Our target is the spore coat protein of Enterobius vermicularis, or possibly one domain of it: MINQKYVDGCAATPAADCTCNINPVDLFLNFAVTGPTTDANGCDSYTATCTCTAGNTNCQVQLFDAVALGGNNVGNVPFTGTLTMTVTCPPGSDGLFFRGTLTSGATSTTINNFMSANCVNA

Our starting design is an antibody Fv: VH: DVQLVESGGGLVQPGGSRKLSCAASGFTFSDYDMHWVRQAPEMGLEWVAYIDSDGNQKYYGDTVKGRFTISRDNPKNTLFLQMTSLRSEDTAMYYCARGLNSSDSRGGFMEYWGQGTSVTVSS VL: NIMLTQSPSSLAVSAGERVTMSCKSTQSLSNYDGSQNYFAWYQQKPGQSPKLLIYWASTRDSGVPDRFTGSGSGTDFTLTINSVQPEDLAVYYCHQVLIGSTFGGGTKLEIK

The predicted pose of the binder on its target:
Amino acid sequence: MINQKYVDGCAATPAADCTCNINPVDLFLNFAVTGPTTDANGCDSYTATCTCTAGNTNCQVQLFDAVALGGNNVGNVPFTGTLTMTVTCPPGSDGLFFRGTLTSGATSTTINNFMSANCVNA
Amino acid sequence: DVQLVESGGGLVQPGGSRKLSCAASGFTFSDYDMHWVRQAPEMGLEWVAYIDSDGNQKYYGDTVKGRFTISRDNPKNTLFLQMTSLRSEDTAMYYCARGLNSSDSRGGFMEYWGQGTSVTVSS
Amino acid sequence: NIMLTQSPSSLAVSAGERVTMSCKSTQSLSNYDGSQNYFAWYQQKPGQSPKLLIYWASTRDSGVPDRFTGSGSGTDFTLTINSVQPEDLAVYYCHQVLIGSTFGGGTKLEIK
Repeated sequence: MINQKYVDGCAATPAADCTCNINPVDLFLNFAVTGPTTDANGCDSYTATCTCTAGNTNCQVQLFDAVALGGNNVGNVPFTGTLTMTVTCPPGSDGLFFRGTLTSGATSTTINNFMSANCVNA
Repeated sequence: DVQLVESGGGLVQPGGSRKLSCAASGFTFSDYDMHWVRQAPEMGLEWVAYIDSDGNQKYYGDTVKGRFTISRDNPKNTLFLQMTSLRSEDTAMYYCARGLNSSDSRGGFMEYWGQGTSVTVSS
Repeated sequence: NIMLTQSPSSLAVSAGERVTMSCKSTQSLSNYDGSQNYFAWYQQKPGQSPKLLIYWASTRDSGVPDRFTGSGSGTDFTLTINSVQPEDLAVYYCHQVLIGSTFGGGTKLEIK
């Protein structure tokens, strides 16, 4: 049935909700944040970058599961040079929690379920 | 014992500036996140600002963002609130408060509070 | 912005009675798996600074009597005082720290 195929393909299965409902621009401290753009899956995506100053030995990204004040640390990612984090809101997050893929050189780490971040350049 | 003592309040003209201080003792000041919270006369509590233990993360309430600056001097065990462009609605008792920090969480809850310092913005 | 609504705004009870007060949030205060709620209760006695009572929705701060019980999750939170004492005369504030920081408007408890 043409109706069944059209309906099932267009109306009967809602797209996964991968829109971000919180904005990382003010939530990720000491990052340069760009976006949103649309990724290959049609989802909101941000790019956040920070740079470890040459000679600094304690550069890391800290990720927290709340904005600012009560958050638990959910990840510490050490890095050198420039770190780039690709940030999305996966289905099931209600757009309130991020997934980040953090890349520095050849190293890549994925952290889920955070709302805010800080880049420590020390 | 934990002590937090605010100072620097008083009467100020609208559009003026004021810097509040909070002297901390009885604990390792540099281990704790700190807050400013205000309470207008006969009113409830309003969170004003937060600073983490190292002074690297700072957050502000929407009503003071752009006008107030939180800072700390860890060697001197002192927290500051620099207020500028003061308005009559900034009239309040200003408390400093110590966050309830743990090894893996920020000190968003406020375990110890000072006695407050009063700021009155009036022509 | 997360708003917190406390009810009732005031109440009066006799010493020894059980008191329950409510705080409702405009959005869930739970972390991603529901294991923690970014919520606290504070007590402010007349002429005094606020004092932390309960954090993480149900954990009593050090020195808080066990007659104080925090409960609830998500959007609905309750402070219960099992047998009210005269020294419990205060305004009680709820507080969220999931997104920024917001206090509720307060519940005033009077004795008698």

The site centers on the target's loop from D65 to N72, including hydrophobic V67, A68 and L69, with L27, L29, F64, F97 and M115 nearby. Antibody residues carry HC or LC for heavy or light chain, numbered sequentially along each; unprefixed residues are the target's. Every structure and binding outcome here is computed, not measured.

We begin with HC G108S + LC Y38R. The glycine makes a backbone hydrogen bond with L69, while the tyrosine hydrogen-bonds to D65 and N72 and rests against A66 and G70. The pair is predicted to weaken binding. No reliable bound arrangement emerges, so we cannot say which substitution is responsible, and we keep neither.

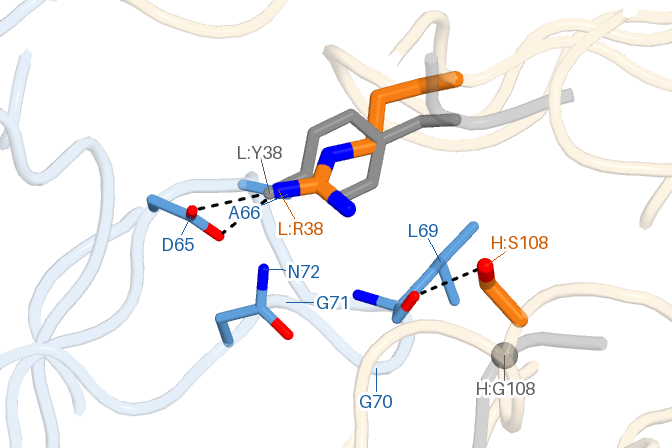
LC Y38R + HC G108S near D65, L69 and N72, with old side chains gray, new ones orange and target residues blue. Here and below, any dashes link polar atoms that lie close in one sampled model; the text counts only contacts that most of the models share.

Next is LC G100N, at a glycine whose backbone hydrogen-bonds with V67. This is predicted to be neutral. The asparagine only grazes V67 and L69, apparently adding nothing useful, so the starting design stays.

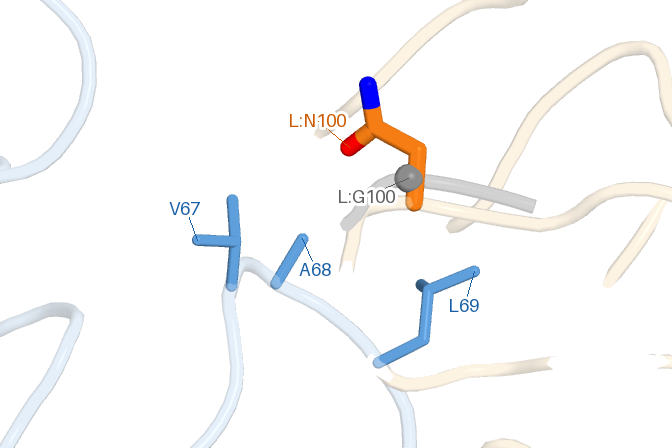
LC G100N beside V67, A68 and L69.

Now take HC Y50V + HC Q57M + LC Y32L. HC Y50 lies against L69, HC Q57 against L29 and N118, and LC Y32 against F97 and N113. Together they are predicted to strengthen binding, giving a new best design so far. The valine touches both A68 and L69, the methionine adds F64 and L69, and the leucine keeps its predecessor's partners. A better hydrophobic fit around L69 is plausible, though this step cannot apportion credit.

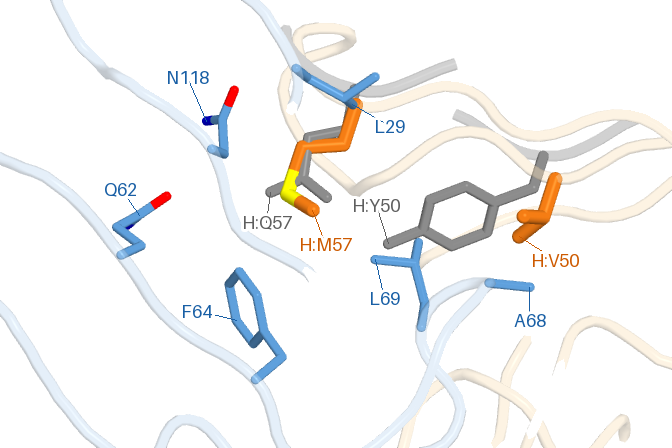
HC Q57M + HC Y50V among L29, F64, A68, L69 and N118.

LC L32Y puts tyrosine back where leucine meets F97 and N113. Predicted binding is essentially unchanged. The ring touches the same residues, suggesting that the earlier gain came from the heavy chain. Leucine stays.

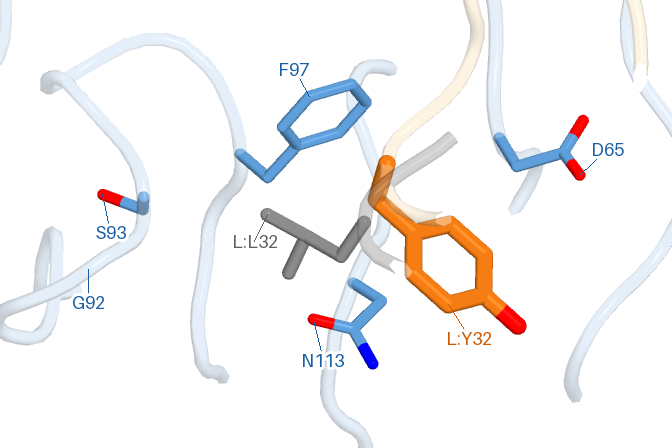
LC L32Y near F97 and N113.

HC V50Y restores another tyrosine, replacing the valine against A68 and L69. This reversal is predicted to be deleterious. Tyrosine reaches both residues too, but HC W47 loses A68, and HC D52 and HC M57 lose L69. The ring probably crowds out its neighbors, so we retain valine.

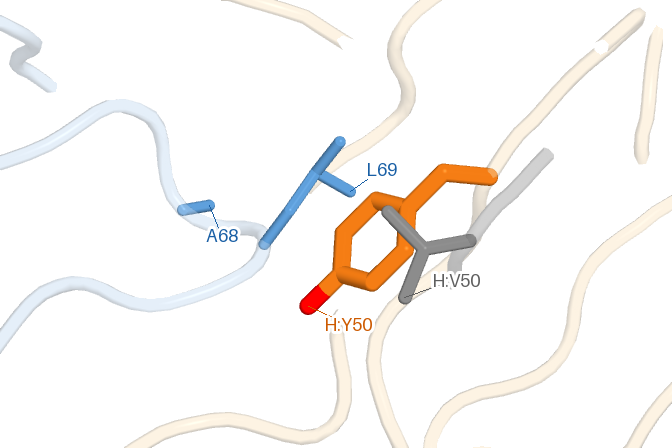
HC V50Y beside A68 and L69.

Consider HC M57Q + LC L32Y + LC Q36N. The methionine contacts L29, F64, L69 and N118, the leucine contacts F97 and N113, and LC Q36 has no consistent partner in this model. The combination is predicted to weaken binding and is set aside. HC Q57 misses F64, the tyrosine keeps the leucine's contacts, and LC N36 just brushes N72. Since LC L32Y alone was neutral, suspicion falls on the lost methionine, the shortened amide, or both.

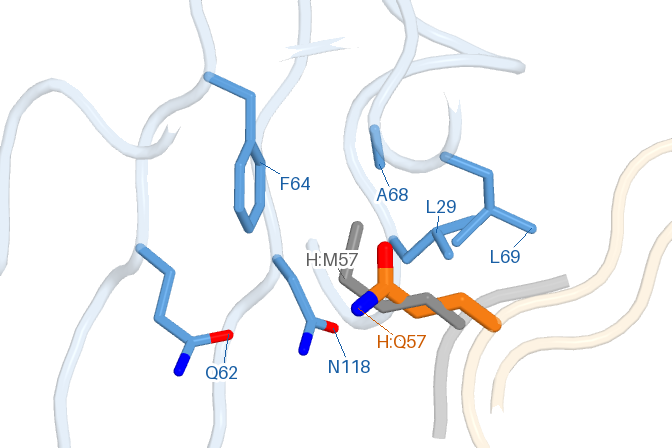
HC M57Q among L29, F64, L69 and N118.

HC D33N changes an aspartate lying against L69. The substitution is predicted to be beneficial and joins the best design so far. Asparagine hardly touches L69, but a backbone hydrogen bond appears between HC G108 and G70. Removing a charge beside a leucine may make that surface less costly to bury.

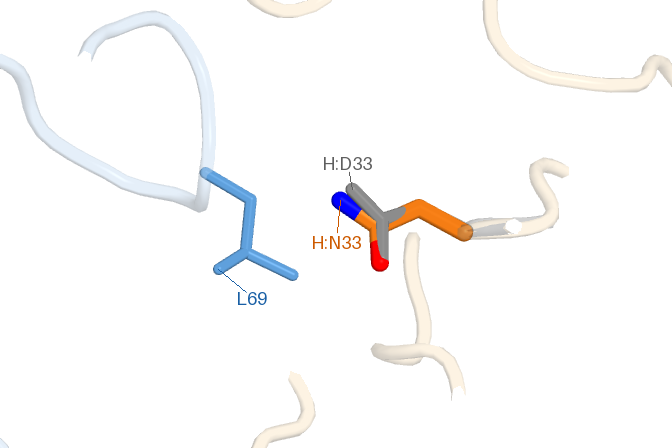
HC D33N next to L69.

LC Y38F removes the hydroxyl from a tyrosine that now hydrogen-bonds to D65 and leans on D65, A66 and G71. Here the prediction is weaker binding. Phenylalanine contacts A66 and G70 but cannot hydrogen-bond to D65, and the bond between HC G108 and G70 also disappears. The hydroxyl seems to matter, and tyrosine stays.

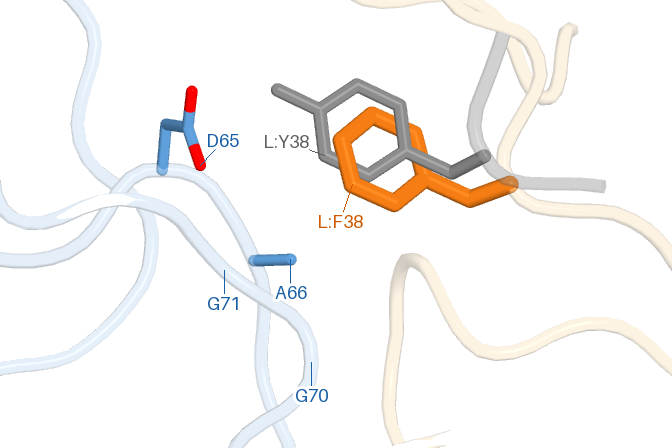
LC Y38F with D65, A66, G70 and G71.

We turn to LC I99L + LC G100H. The isoleucine sits against L96 and M115, while the glycine now only skims V67 and A68. This pair is predicted to strengthen binding, and we carry both forward. Leucine keeps M115 and trades L96 for I22, L27 and V67, while histidine settles against V67. Fuller coverage of this hydrophobic patch may explain the gain, though neither substitution is tested alone.

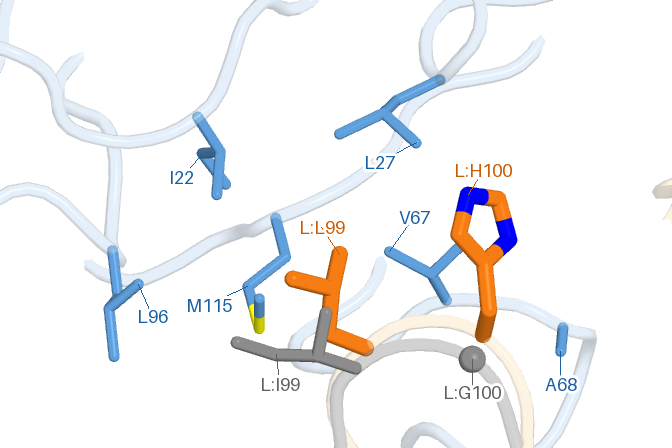
LC I99L + LC G100H among I22, L27, V67, L96 and M115.

LC S30D replaces a serine in marginal contact with F97. It is predicted to be beneficial, so the best design so far takes it on. The aspartate has no consistent target partner. Elsewhere, LC Y38 regains packing against D65, and the hydrogen bond from HC S105 to N72 shifts to the backbone. These contacts do not clearly explain the result.

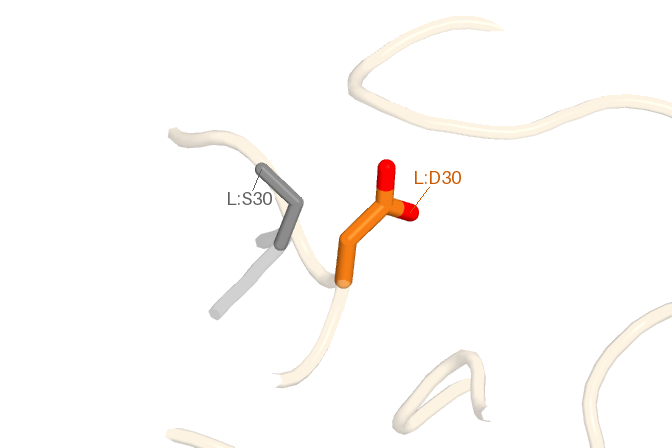
LC S30D, with no target residue close enough to draw.

HC Y59V replaces a tyrosine that hydrogen-bonds to the L27 backbone and spans L27, L29, V67, A68 and L69. Binding is predicted to weaken. Valine barely reaches L29, V67 and L69 and offers no hydroxyl, so it is probably too short for this surface. We keep tyrosine.

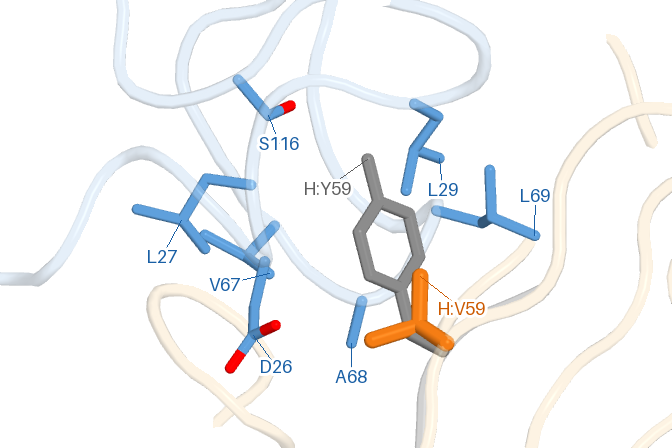
HC Y59V facing L27, L29, V67, A68 and L69.

With LC L32M we revisit the leucine, which now touches N113. The substitution is predicted to be neutral. Methionine makes the same contact, so this position appears tolerant, and leucine remains.

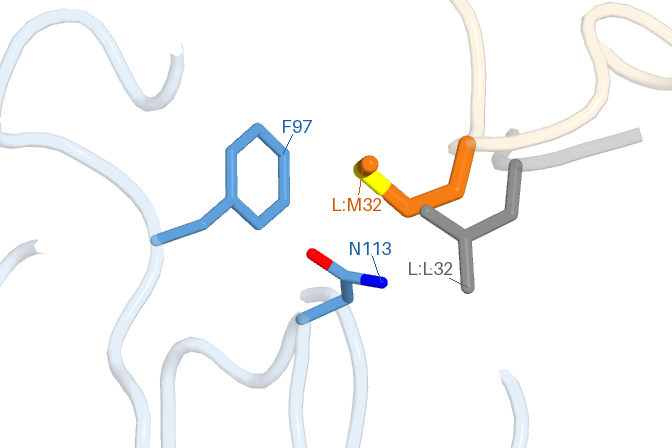
LC L32M near F97 and N113.

Now comes HC N33Q + HC N56L + HC D104N. HC N33 rests on L69 in the current model, HC N56 grazes N30 and N118, and HC D104 grazes L69, G71 and N72. The set is predicted to be deleterious and is dropped. Glutamine gains a hydrogen bond to the L69 backbone, leucine finds no steady partner, and HC N104 only brushes L69. Meanwhile, HC G108 loses its bond to L69 and HC S105 its bond to N72. Disturbing that heavy-chain loop may outweigh the new contacts, but no single substitution can be blamed.

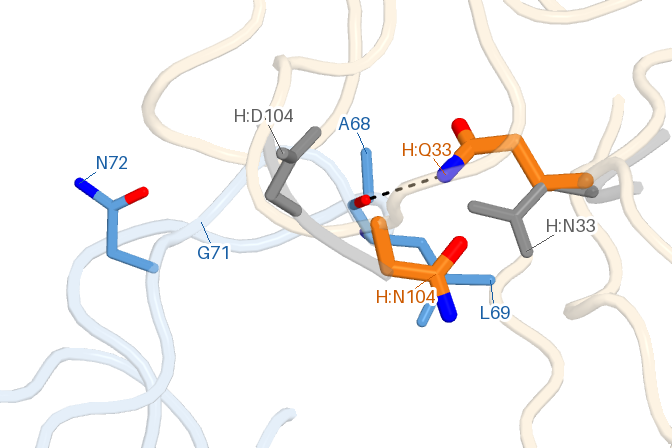
HC N33Q + HC D104N around L69, G71 and N72.

In HC N33Y + HC N56L + HC Y59M, the same two asparagines, by L69 and by N30 and N118, change along with the tyrosine spanning L27, L29 and V67 through L69. This is predicted to weaken binding greatly, and we discard it. HC Y33 still touches L69, and HC L56 makes a backbone hydrogen bond to N30. Methionine loses the L27 hydrogen bond and A68, which also slips away from HC W47 and HC V50. Losing HC Y59 probably contributes, as it did alone, though the other substitutions may share the cost.

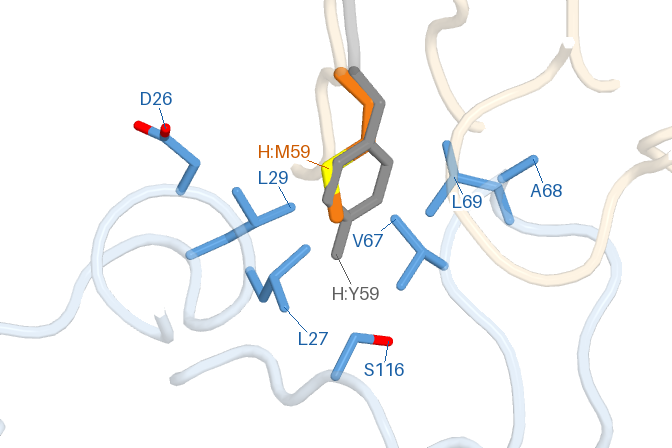
HC Y59M facing L27, L29, V67, A68 and L69.

The best design overall carries HC D33N + HC Y50V + HC Q57M + LC S30D + LC Y32L + LC I99L + LC G100H. It is predicted to bind far more strongly than the start, with a confidently modelled interface.

Here is its sequence: VH: DVQLVESGGGLVQPGGSRKLSCAASGFTFSDYNMHWVRQAPEMGLEWVAVIDSDGNMKYYGDTVKGRFTISRDNPKNTLFLQMTSLRSEDTAMYYCARGLNSSDSRGGFMEYWGQGTSVTVSS VL: NIMLTQSPSSLAVSAGERVTMSCKSTQSLDNLDGSQNYFAWYQQKPGQSPKLLIYWASTRDSGVPDRFTGSGSGTDFTLTINSVQPEDLAVYYCHQVLLHSTFGGGTKLEIK

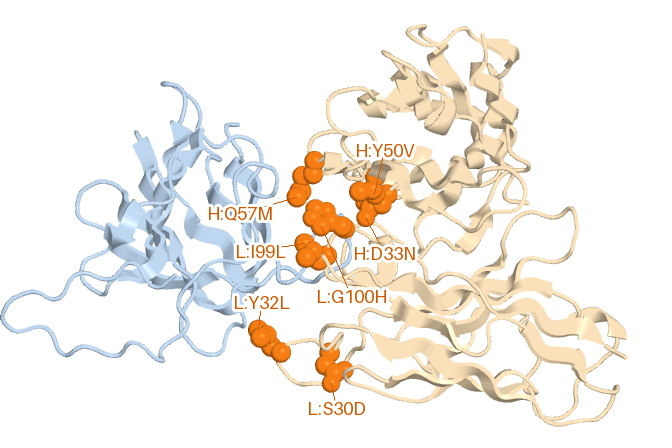
The final complex, with the target pale blue, the antibody pale orange and side chains that differ from the start as orange spheres.

So what does this target want? The predictions favor a close hydrophobic fit around V67, A68 and L69: compact valine at HC 50, neutral asparagine at HC 33, and tyrosine at HC 59 reaching the L27 backbone. Methionine at HC 57, toward F64, and leucine and histidine at LC 99 and 100, toward V67, are favored as parts of combinations.

On the polar side, the models favor tyrosine at LC 38 for D65 and N72, while HC G108 and LC L98 hold the target loop through backbone hydrogen bonds. Aspartate is preferred at LC 30 for unclear reasons, and LC 32 accepts leucine, tyrosine or methionine. The predictions argue against a bulky ring at HC 50, a negative charge at HC 33, a short side chain at HC 59, and losing the hydroxyl at LC 38.